The target is a MORN repeat protein from Arcticibacter.

Target sequence: MKIKPLHLIVLCLLTASCRTNQFKDNLRHGRWVYKDSTSNDLLISKGRYRGGNEIGKWKHYNNGVLFRLEKFKGDRAKVVNYYPDQTVESLGTTGLDRSAEMIHWYYDGKWKFYSEDGKLDSIKIFNKGELVSAARAVE

Starting binder sequence: MSAREEVLKLFEEFLEEKAKEGVPPKEALKLLNKFIEEKKEEMPGITHFMKDLIGNFYEYYQKILEKLK

Computed backbone of the complex, before any changes:
């Protein structure tokens, strides 16, 4: 059976979609995978870029165990951090400061912190990375 | 010690050094960002692992400064 032009185009698109760590117009674009080794351990971060910016879901692993999930919308992300047993450790929102002097990801708004038994331990309120208030949940 | 803990310890030691030198919080954050950019040569994904320290920087650094009083 001869390969029609459409079949070839579909095949090329499938192979292109498997590529990672690419640039478009000198900006990170598409699916990205970071693998960083220390001593005997491996840190992995996976997600997508568009125009050099994180988009969608980003997942972060320590030795294959997920410890952070981020969901980006523009310069903001909803974040969940996990204990090794996959119970929630903390959750909240991050923003990004793009000032000319530095790029800074900051905690913003309400952040909830949990103990390993799943009970709320404390709530902290941030204003662009600065702690405004903190309260322990069971005092 | 896990890989994440190993990386966090490196940056915590860096910040403790800056606190001992009396570096104000805003300047210490700038120095931390420069230190992270330098480490990207060895660990390209380092910023993603450091977001807890970066995102809650002022609370963390203020605690270090208070310990040194």
């Amino acid at each position: 059976m001869k390969i029609k032009p459409l079949h070839l185009i579909v095949l090329c698109l499938l192979t292109a979609s498997c590529r990672t760590n690419q640039f478009k117009d000198n900006l990170r674009h598409g699916r990205w995978v970071y693998k960083d080794s220390t001593s005997n351990d491996l840190l992995i971060s996976k997600g997508r870029y568009r125009g050099g910016n994180e988009i969608g879901k980003w997942k972060h692993y320590n030795n294959g165990v997920l410890f952070r999930l981020e969901k980006f919308k523009g310069d903001r992300a909803k974040v969940v951090n996990y204990y090794p047993d996959q119970t929630v450790e903390s959750l909240g929102t991050t923003g990004l400061d793009r000032s000319a002097e530095m790029i800074h990801w900051y905690y913003d708004g309400k952040w909830k912190f949990y103990s390993e038994d799943g009970k709320l331990d404390s709530i902290k309120i941030f204003n662009k990375g600065e702690l405004v208030s903190a309260a322990r949940a069971v005092e | 010690m896990s890989a994440r803990e190993e990386v966090l310890k490196l940056f915590e030691e860096f910040l403790e050094e800056k606190a001992k030198e009396g570096v104000p919080p805003k300047e210490a954050l700038k120095l931390l960002n420069k230190f992270i950019e330098e480490k990207k040569e060895e660990m390209p994904g380092i910023t993603h692992f450091m977001k807890d320290l970066i995102g809650n920087f002022y609370e963390y650094y203020q605690k270090i400064l208070e310990k040194l009083k």

All structures and binding effects described here are predictions; none has been measured.

## Design 1

Carrying glutamate 6 to tyrosine, proline 44 to alanine and histidine 48 to phenylalanine, the binder is predicted to bind less well than the starting design. Tyr6 loses the hydrogen bonds to target Thr38 and Ser39. On helix 3, His48 lay against target Tyr34, Ser45, Glu54, Trp58 and His60; Phe48 keeps only Ser45 and His60, and the pose shifts. These losses probably outweigh Ala44's new backbone hydrogen bond to target Asp36. The starting design remains the current lead.

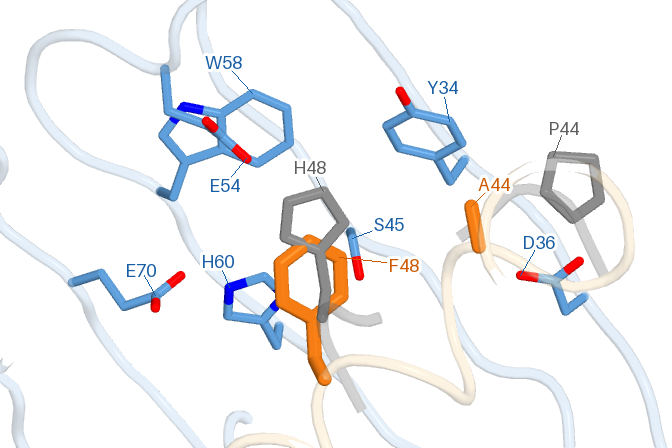
Histidine 48 to phenylalanine and proline 44 to alanine, with old side chains gray, new ones orange and target residues, including Tyr34, Ser45 and His60, blue. These views use one predicted model apiece and draw its polar contacts as dashes; a bond that most other predictions lack is treated as absent in the text.

## Design 2

With histidine 48 to lysine and isoleucine 54 to aspartate, the binder is expected to bind much less tightly. No reliable pose emerges. Lysine may fit poorly among the target aromatics around His48, or a charge at binder position 54 may disturb helix 3 where its backbone bonds to target His104.

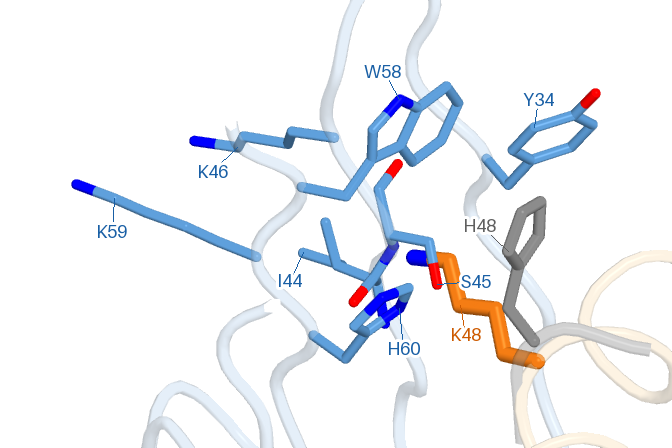
Histidine 48 to lysine, overlaid on the lead's pose near target Tyr34, Trp58 and His60.

## Design 3

If glutamate 6 to serine and phenylalanine 49 to isoleucine are introduced, predicted binding suffers. Phe49 covered target Asp36, Leu43, Ile44 and Phe67, whereas Ile49 reaches only Leu43, suggesting that this largely hydrophobic patch suits a broad ring. Ser6 also gives up the hydrogen bonds to target Thr38 and Ser39.

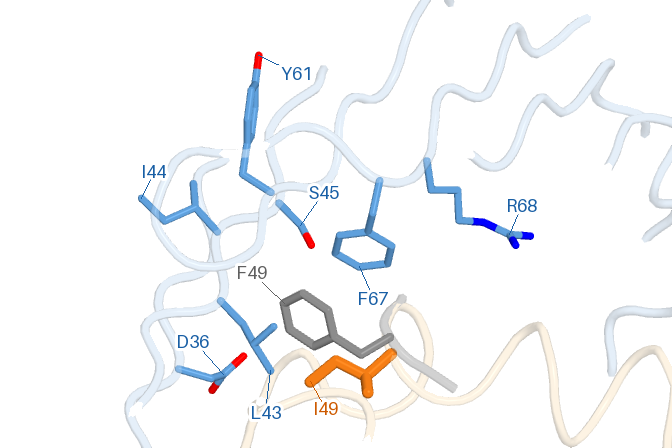
Phenylalanine 49 to isoleucine, beside target Leu43, Ile44 and Phe67.

## Design 4

By the model's reckoning, the variant with arginine 4 to tyrosine, leucine 29 to histidine and glutamate 59 to aspartate is a far weaker binder than the current lead. Its placement is uncertain. The mutations disturb all three helices: Arg4 rested on target Phe67, Leu29 on target Met102 and His104, and Glu59 paired with target Lys124. None can be singled out.

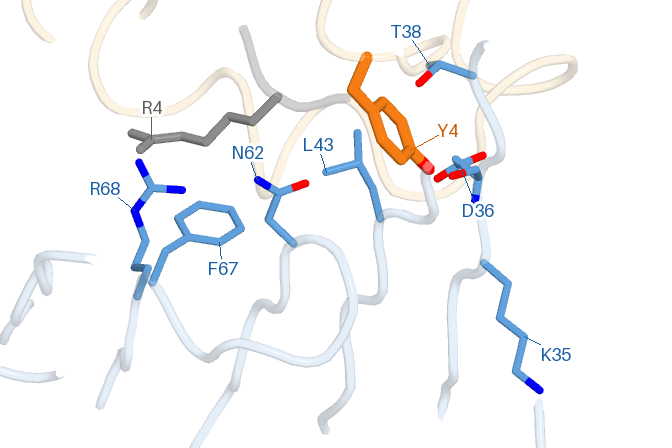
Arginine 4 to tyrosine, overlaid on the lead's pose near target Phe67 and Arg68.

## Design 5

The binder bearing alanine 3 to leucine and methionine 43 to phenylalanine underperforms the current lead in the prediction. Ala3 nestled against target Thr38, Asp41 and Leu43, with a backbone hydrogen bond to Asp41. Leu3 lies along target Asp36 to Thr38 instead, perhaps because it is too bulky for the old niche. In the binder's loop, Phe43 only grazes target Asp36, on which methionine rested.

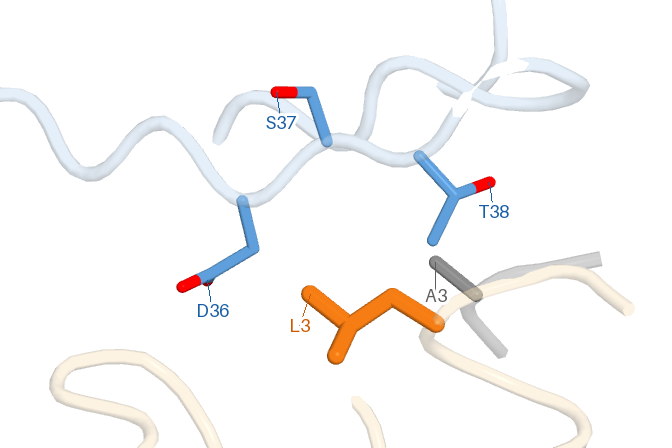
Alanine 3 to leucine by target Asp36, Ser37 and Thr38, with the old binder overlaid on the new pose.

## Design 6

Mutating asparagine 33 to methionine, glycine 45 to asparagine and phenylalanine 49 to methionine is predicted to reduce affinity relative to the current lead. Met33 adds contact with target His104, and Asn45 trades a backbone hydrogen bond to target Asp36 for packing and a bond to target Ser45. Met49, like isoleucine earlier, holds only target Leu43, so the missing ring is a plausible cost.

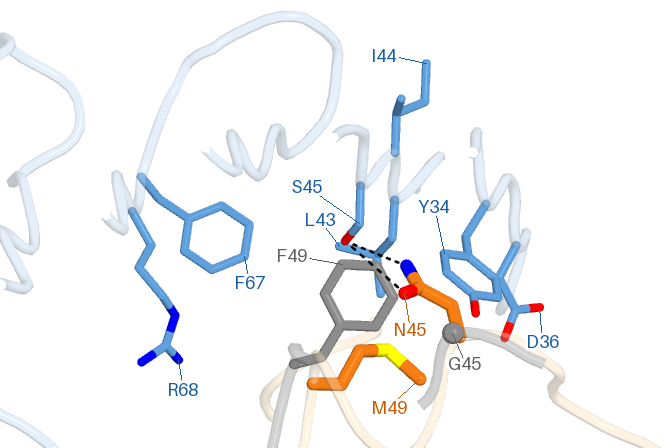
Phenylalanine 49 to methionine and glycine 45 to asparagine, near target Tyr34, Asp36, Leu43 and Phe67.

## Design 7

Carrying leucine 29 to serine and glycine 45 to glutamate, the binder is severely impaired in modelled binding. Small, polar Ser29 loses leucine's contact with target Met102 and His104. Glu45 touches target Tyr34 but loses the backbone bond to target Asp36, whose charge may repel it. The pose shifts.

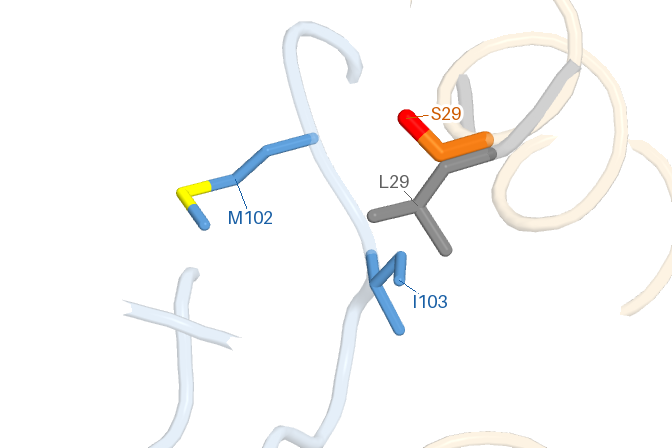
Leucine 29 to serine near target Met102 and Ile103, with the old binder overlaid on the new pose.

## Design 8

With proline 44 to alanine, histidine 48 to arginine and lysine 51 to arginine, the binder is expected to bind less tightly. Arg48 forms salt bridges with target Glu54 and Glu70 but leaves Tyr34 and Ser45, while Arg51 switches from target Glu70 to Glu54. Ala44 stays on target Tyr34. The pose moves, and the new charge pairs apparently do not make up for the lost fit.

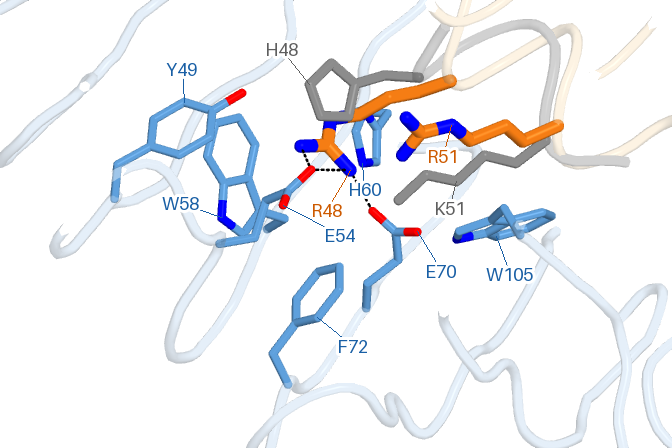
Histidine 48 to arginine and lysine 51 to arginine, near target Glu54, Glu70 and Trp105.

## Design 9

If leucine 8 to lysine, aspartate 52 to glutamate and isoleucine 54 to methionine are introduced, predicted binding improves. Met54 keeps the backbone bond to target His104 and now packs against it too. Binder Arg4 gains a salt bridge with target Glu89, and binder Asn33 bonds to the backbone of target Ile103. These gains may offset Glu52 losing the salt bridge to target Arg68 and approaching the like charge of Glu89. Position 8 has no lasting target contact before or after. The credit cannot be divided, and all three mutations enter the current lead.

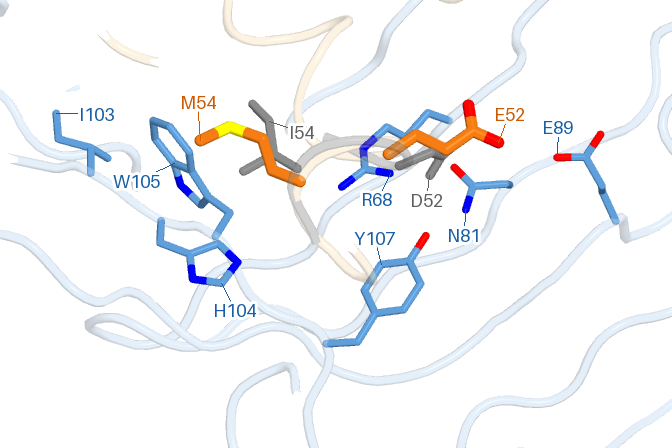
Aspartate 52 to glutamate and isoleucine 54 to methionine, near target Arg68, Glu89, His104 and Tyr107.

## Design 10

By the model's reckoning, the glutamate 6 to tryptophan and phenylalanine 57 to glutamine variant is a much weaker binder than the current lead. It finds no dependable pose. Tryptophan cannot reproduce glutamate's hydrogen bonding to target Thr38 and Ser39. Phe57 only brushed target His104, so any cost there may lie in the binder's own packing.

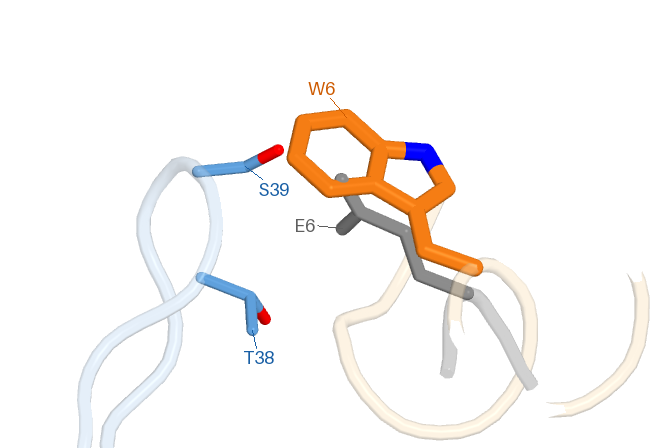
Glutamate 6 to tryptophan, overlaid on the lead's pose beside target Thr38 and Ser39.

## Design 11

The binder bearing alanine 3 to lysine, histidine 48 to phenylalanine and phenylalanine 57 to tyrosine is predicted to fall short of the current lead. Lys3 gains a salt bridge to target Asp36, but neighboring Arg4 loses target Asn62, Phe67 and Tyr82. Phe48 moves from target Glu54, Trp58 and His60 toward Leu43 and Ile44, while Tyr57 stays marginal. Either rearrangement could explain the decline.

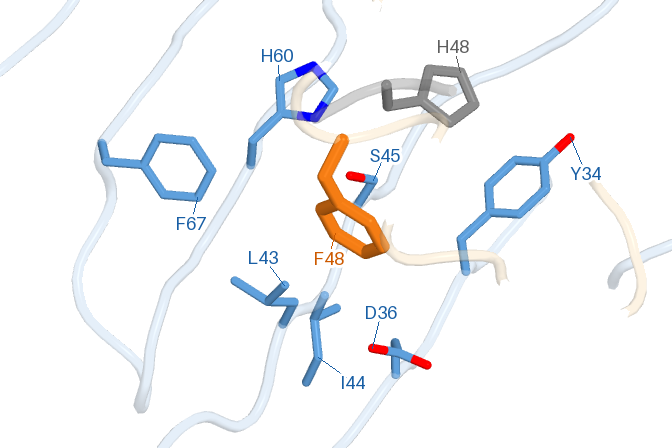
Histidine 48 to phenylalanine, among target Tyr34, Leu43, Ile44 and Ser45.

## Design 12

Mutating alanine 3 to leucine, proline 44 to aspartate and glycine 45 to tyrosine is predicted to cut affinity sharply relative to the current lead. The pose shifts, and Leu3 abandons target Thr38, Asp41 and Leu43 for Asp36. Asp44 leaves target Tyr34, and Tyr45 takes up that contact while losing the backbone bond to target Asp36. Displacement of helix 1 probably contributes.

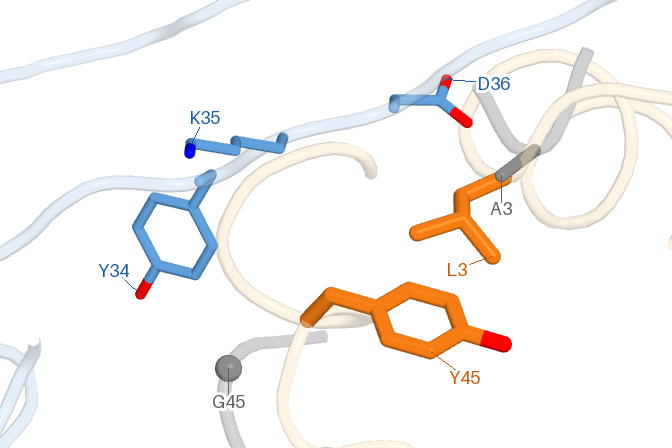
Alanine 3 to leucine and glycine 45 to tyrosine near target Tyr34 and Asp36, with the old binder overlaid on the new pose.

## Design 13

Carrying phenylalanine 49 to tryptophan and lysine 51 to phenylalanine, the binder is greatly impaired in predicted binding. Trp49 retains target Leu43 and Phe67. Phe51 finds new packing, including target Val79, Tyr107 and Trp111, but gives up Trp105 and the salt bridges to Glu54 and Glu70. Leaving these acids without a partner is the likelier cost, though tryptophan's bulk may also matter.

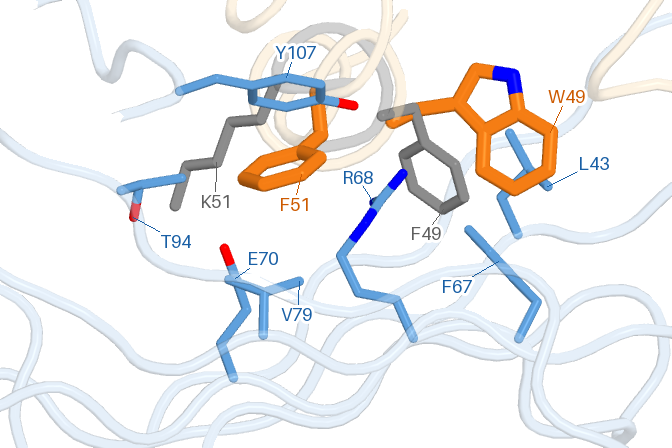
Lysine 51 to phenylalanine and phenylalanine 49 to tryptophan, near target Leu43, Phe67, Glu70 and Tyr107.

## Design 14

With asparagine 33 to lysine and asparagine 56 to tyrosine, the binder is expected to bind far less tightly. The complex has no trustworthy pose. Asn33 bonded to the backbone of target Ile103, and Asn56 fitted against target Tyr107 and Phe126. Larger side chains may crowd either site.

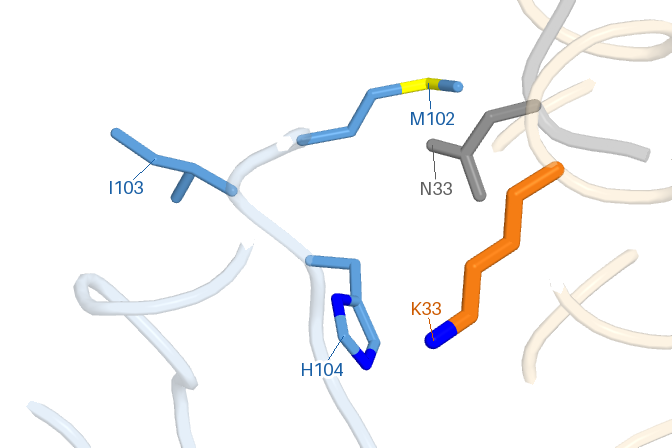
Asparagine 33 to lysine, near target Met102, Ile103 and His104.

## Design 15

If alanine 3 to lysine, glycine 45 to phenylalanine and glutamate 59 to aspartate are introduced, predicted binding drops steeply. In a shifted pose, Lys3 loses alanine's niche and Phe45 rests on target Tyr34, without glycine's bond to Asp36. The shorter Asp59 still pairs with target Lys124 but loses its packing there and on Leu131. Any of these changes could contribute.

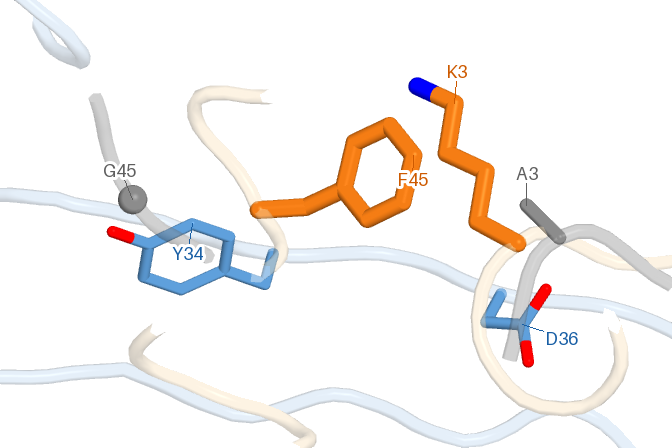
Alanine 3 to lysine and glycine 45 to phenylalanine near target Tyr34 and Asp36, with the old binder overlaid on the new pose.

## Design 16

By the model's reckoning, the glycine 45 to phenylalanine and glutamate 52 to aspartate variant is a far stronger binder than the current lead. Restoring Asp52 recovers the salt bridge with target Arg68 and ends the close approach to Glu89. The pose shifts, Phe45 settles on target Thr38, binder Thr47 meets target Tyr34, and binder His48 hydrogen-bonds to target Asp36.

Phe45 also appeared in design 15, where it lay on target Tyr34, so its value seems to depend on the accompanying residues and pose. Neither mutation is tested alone, and both enter the current lead.

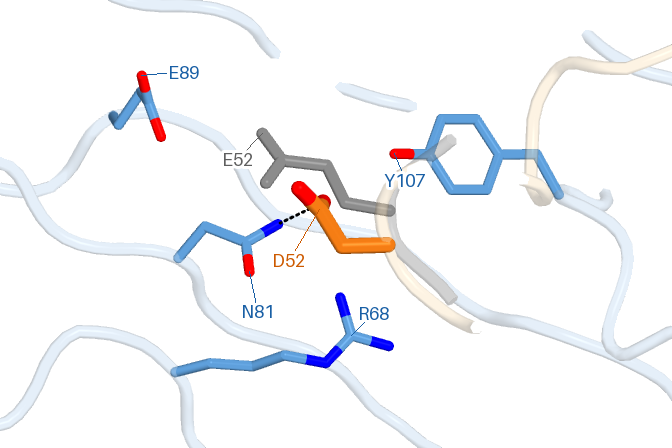
Glutamate 52 to aspartate, near target Arg68, Glu89 and Tyr107.

## Design 17

The binder bearing leucine 29 to alanine and asparagine 33 to arginine falls far behind the current lead in the prediction. Arg33 preserves the contact with target Met102 and the bond to Ile103's backbone. Ala29, like serine earlier, loses target Met102 and His104, and binder Lys30 slips off Met102 as well. This points to leucine as a hydrophobic anchor for helix 2.

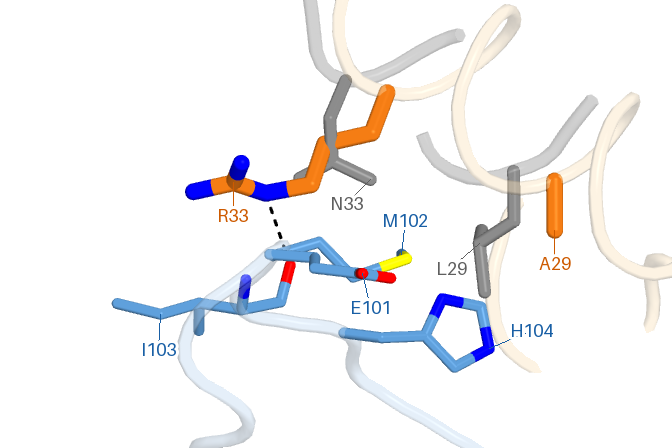
Asparagine 33 to arginine and leucine 29 to alanine, beside target Met102, Ile103 and His104.

## Design 18

Mutating leucine 29 to alanine, histidine 48 to lysine and glycine 55 to proline is predicted to reduce affinity greatly relative to the current lead. No credible pose results. The mutations remove Leu29 and the His48 ring, which hydrogen-bonded to target Asp36 and Ser45. Proline also lacks a backbone NH and may distort helix 3 where Gly55 bonded to the backbone of target Tyr107.

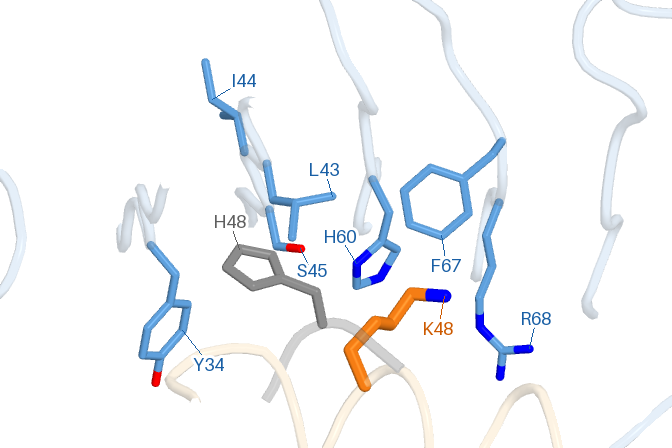
Histidine 48 to lysine, overlaid on the lead's pose near target Tyr34, Leu43 and Ser45.

## Design 19

Carrying lysine 26 to glutamine and aspartate 52 to proline, the binder is heavily impaired in predicted binding. Its pose cannot be assigned with confidence. The mutations remove the charges that paired Lys26 with target Asp97 and Asp52 with target Arg68, and proline may also kink helix 3.

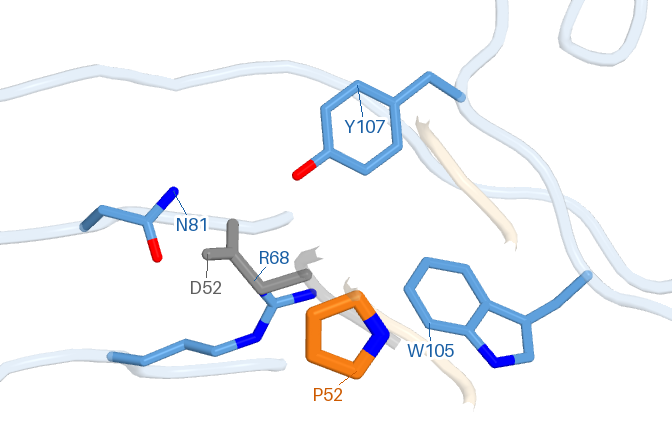
Aspartate 52 to proline, near target Arg68, Trp105 and Tyr107.

## What the predictions favor

Design 16 is the best overall, with a confidently modelled interface and much stronger predicted binding than the start. It carries leucine 8 to lysine, glycine 45 to phenylalanine and isoleucine 54 to methionine.

Final binder sequence: MSAREEVKKLFEEFLEEKAKEGVPPKEALKLLNKFIEEKKEEMPFITHFMKDLMGNFYEYYQKILEKLK

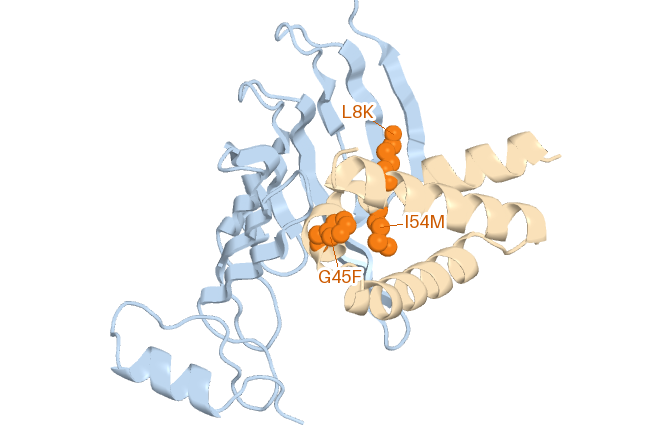
The final complex, with the target pale blue, the binder pale orange and side chains that differ from the start as orange spheres.

Because mutations always come in groups, preferences at single positions are inferences. The predictions favor a binder whose helix 3 lies along the target's strands. It uses rings for packing: Phe45 on target Thr38, Phe49 on target Leu43 and Phe67, and His48 by target Tyr34, where it can also hydrogen-bond to Asp36 and Ser45. It matches charges, with Lys51 facing target Glu54 and Glu70, the short Asp52 facing target Arg68, and Glu59 facing target Lys124. Met54 and Gly55 make backbone bonds to target His104 and Tyr107, with compact Asn56 alongside.

Helix 2 favors hydrophobic Leu29 on target Met102 and His104, with Asn33 bonding to the target backbone and Lys26 and Lys30 pairing with target Asp97 and Glu101. Helix 1 favors a small residue at position 3, beside target Asp41.

The predictions argue against shrinking Leu29, replacing His48 or Phe49, removing the charge at position 51, enlarging Ala3 or putting proline in the middle of helix 3. New contacts often fail to compensate when these established ones are lost.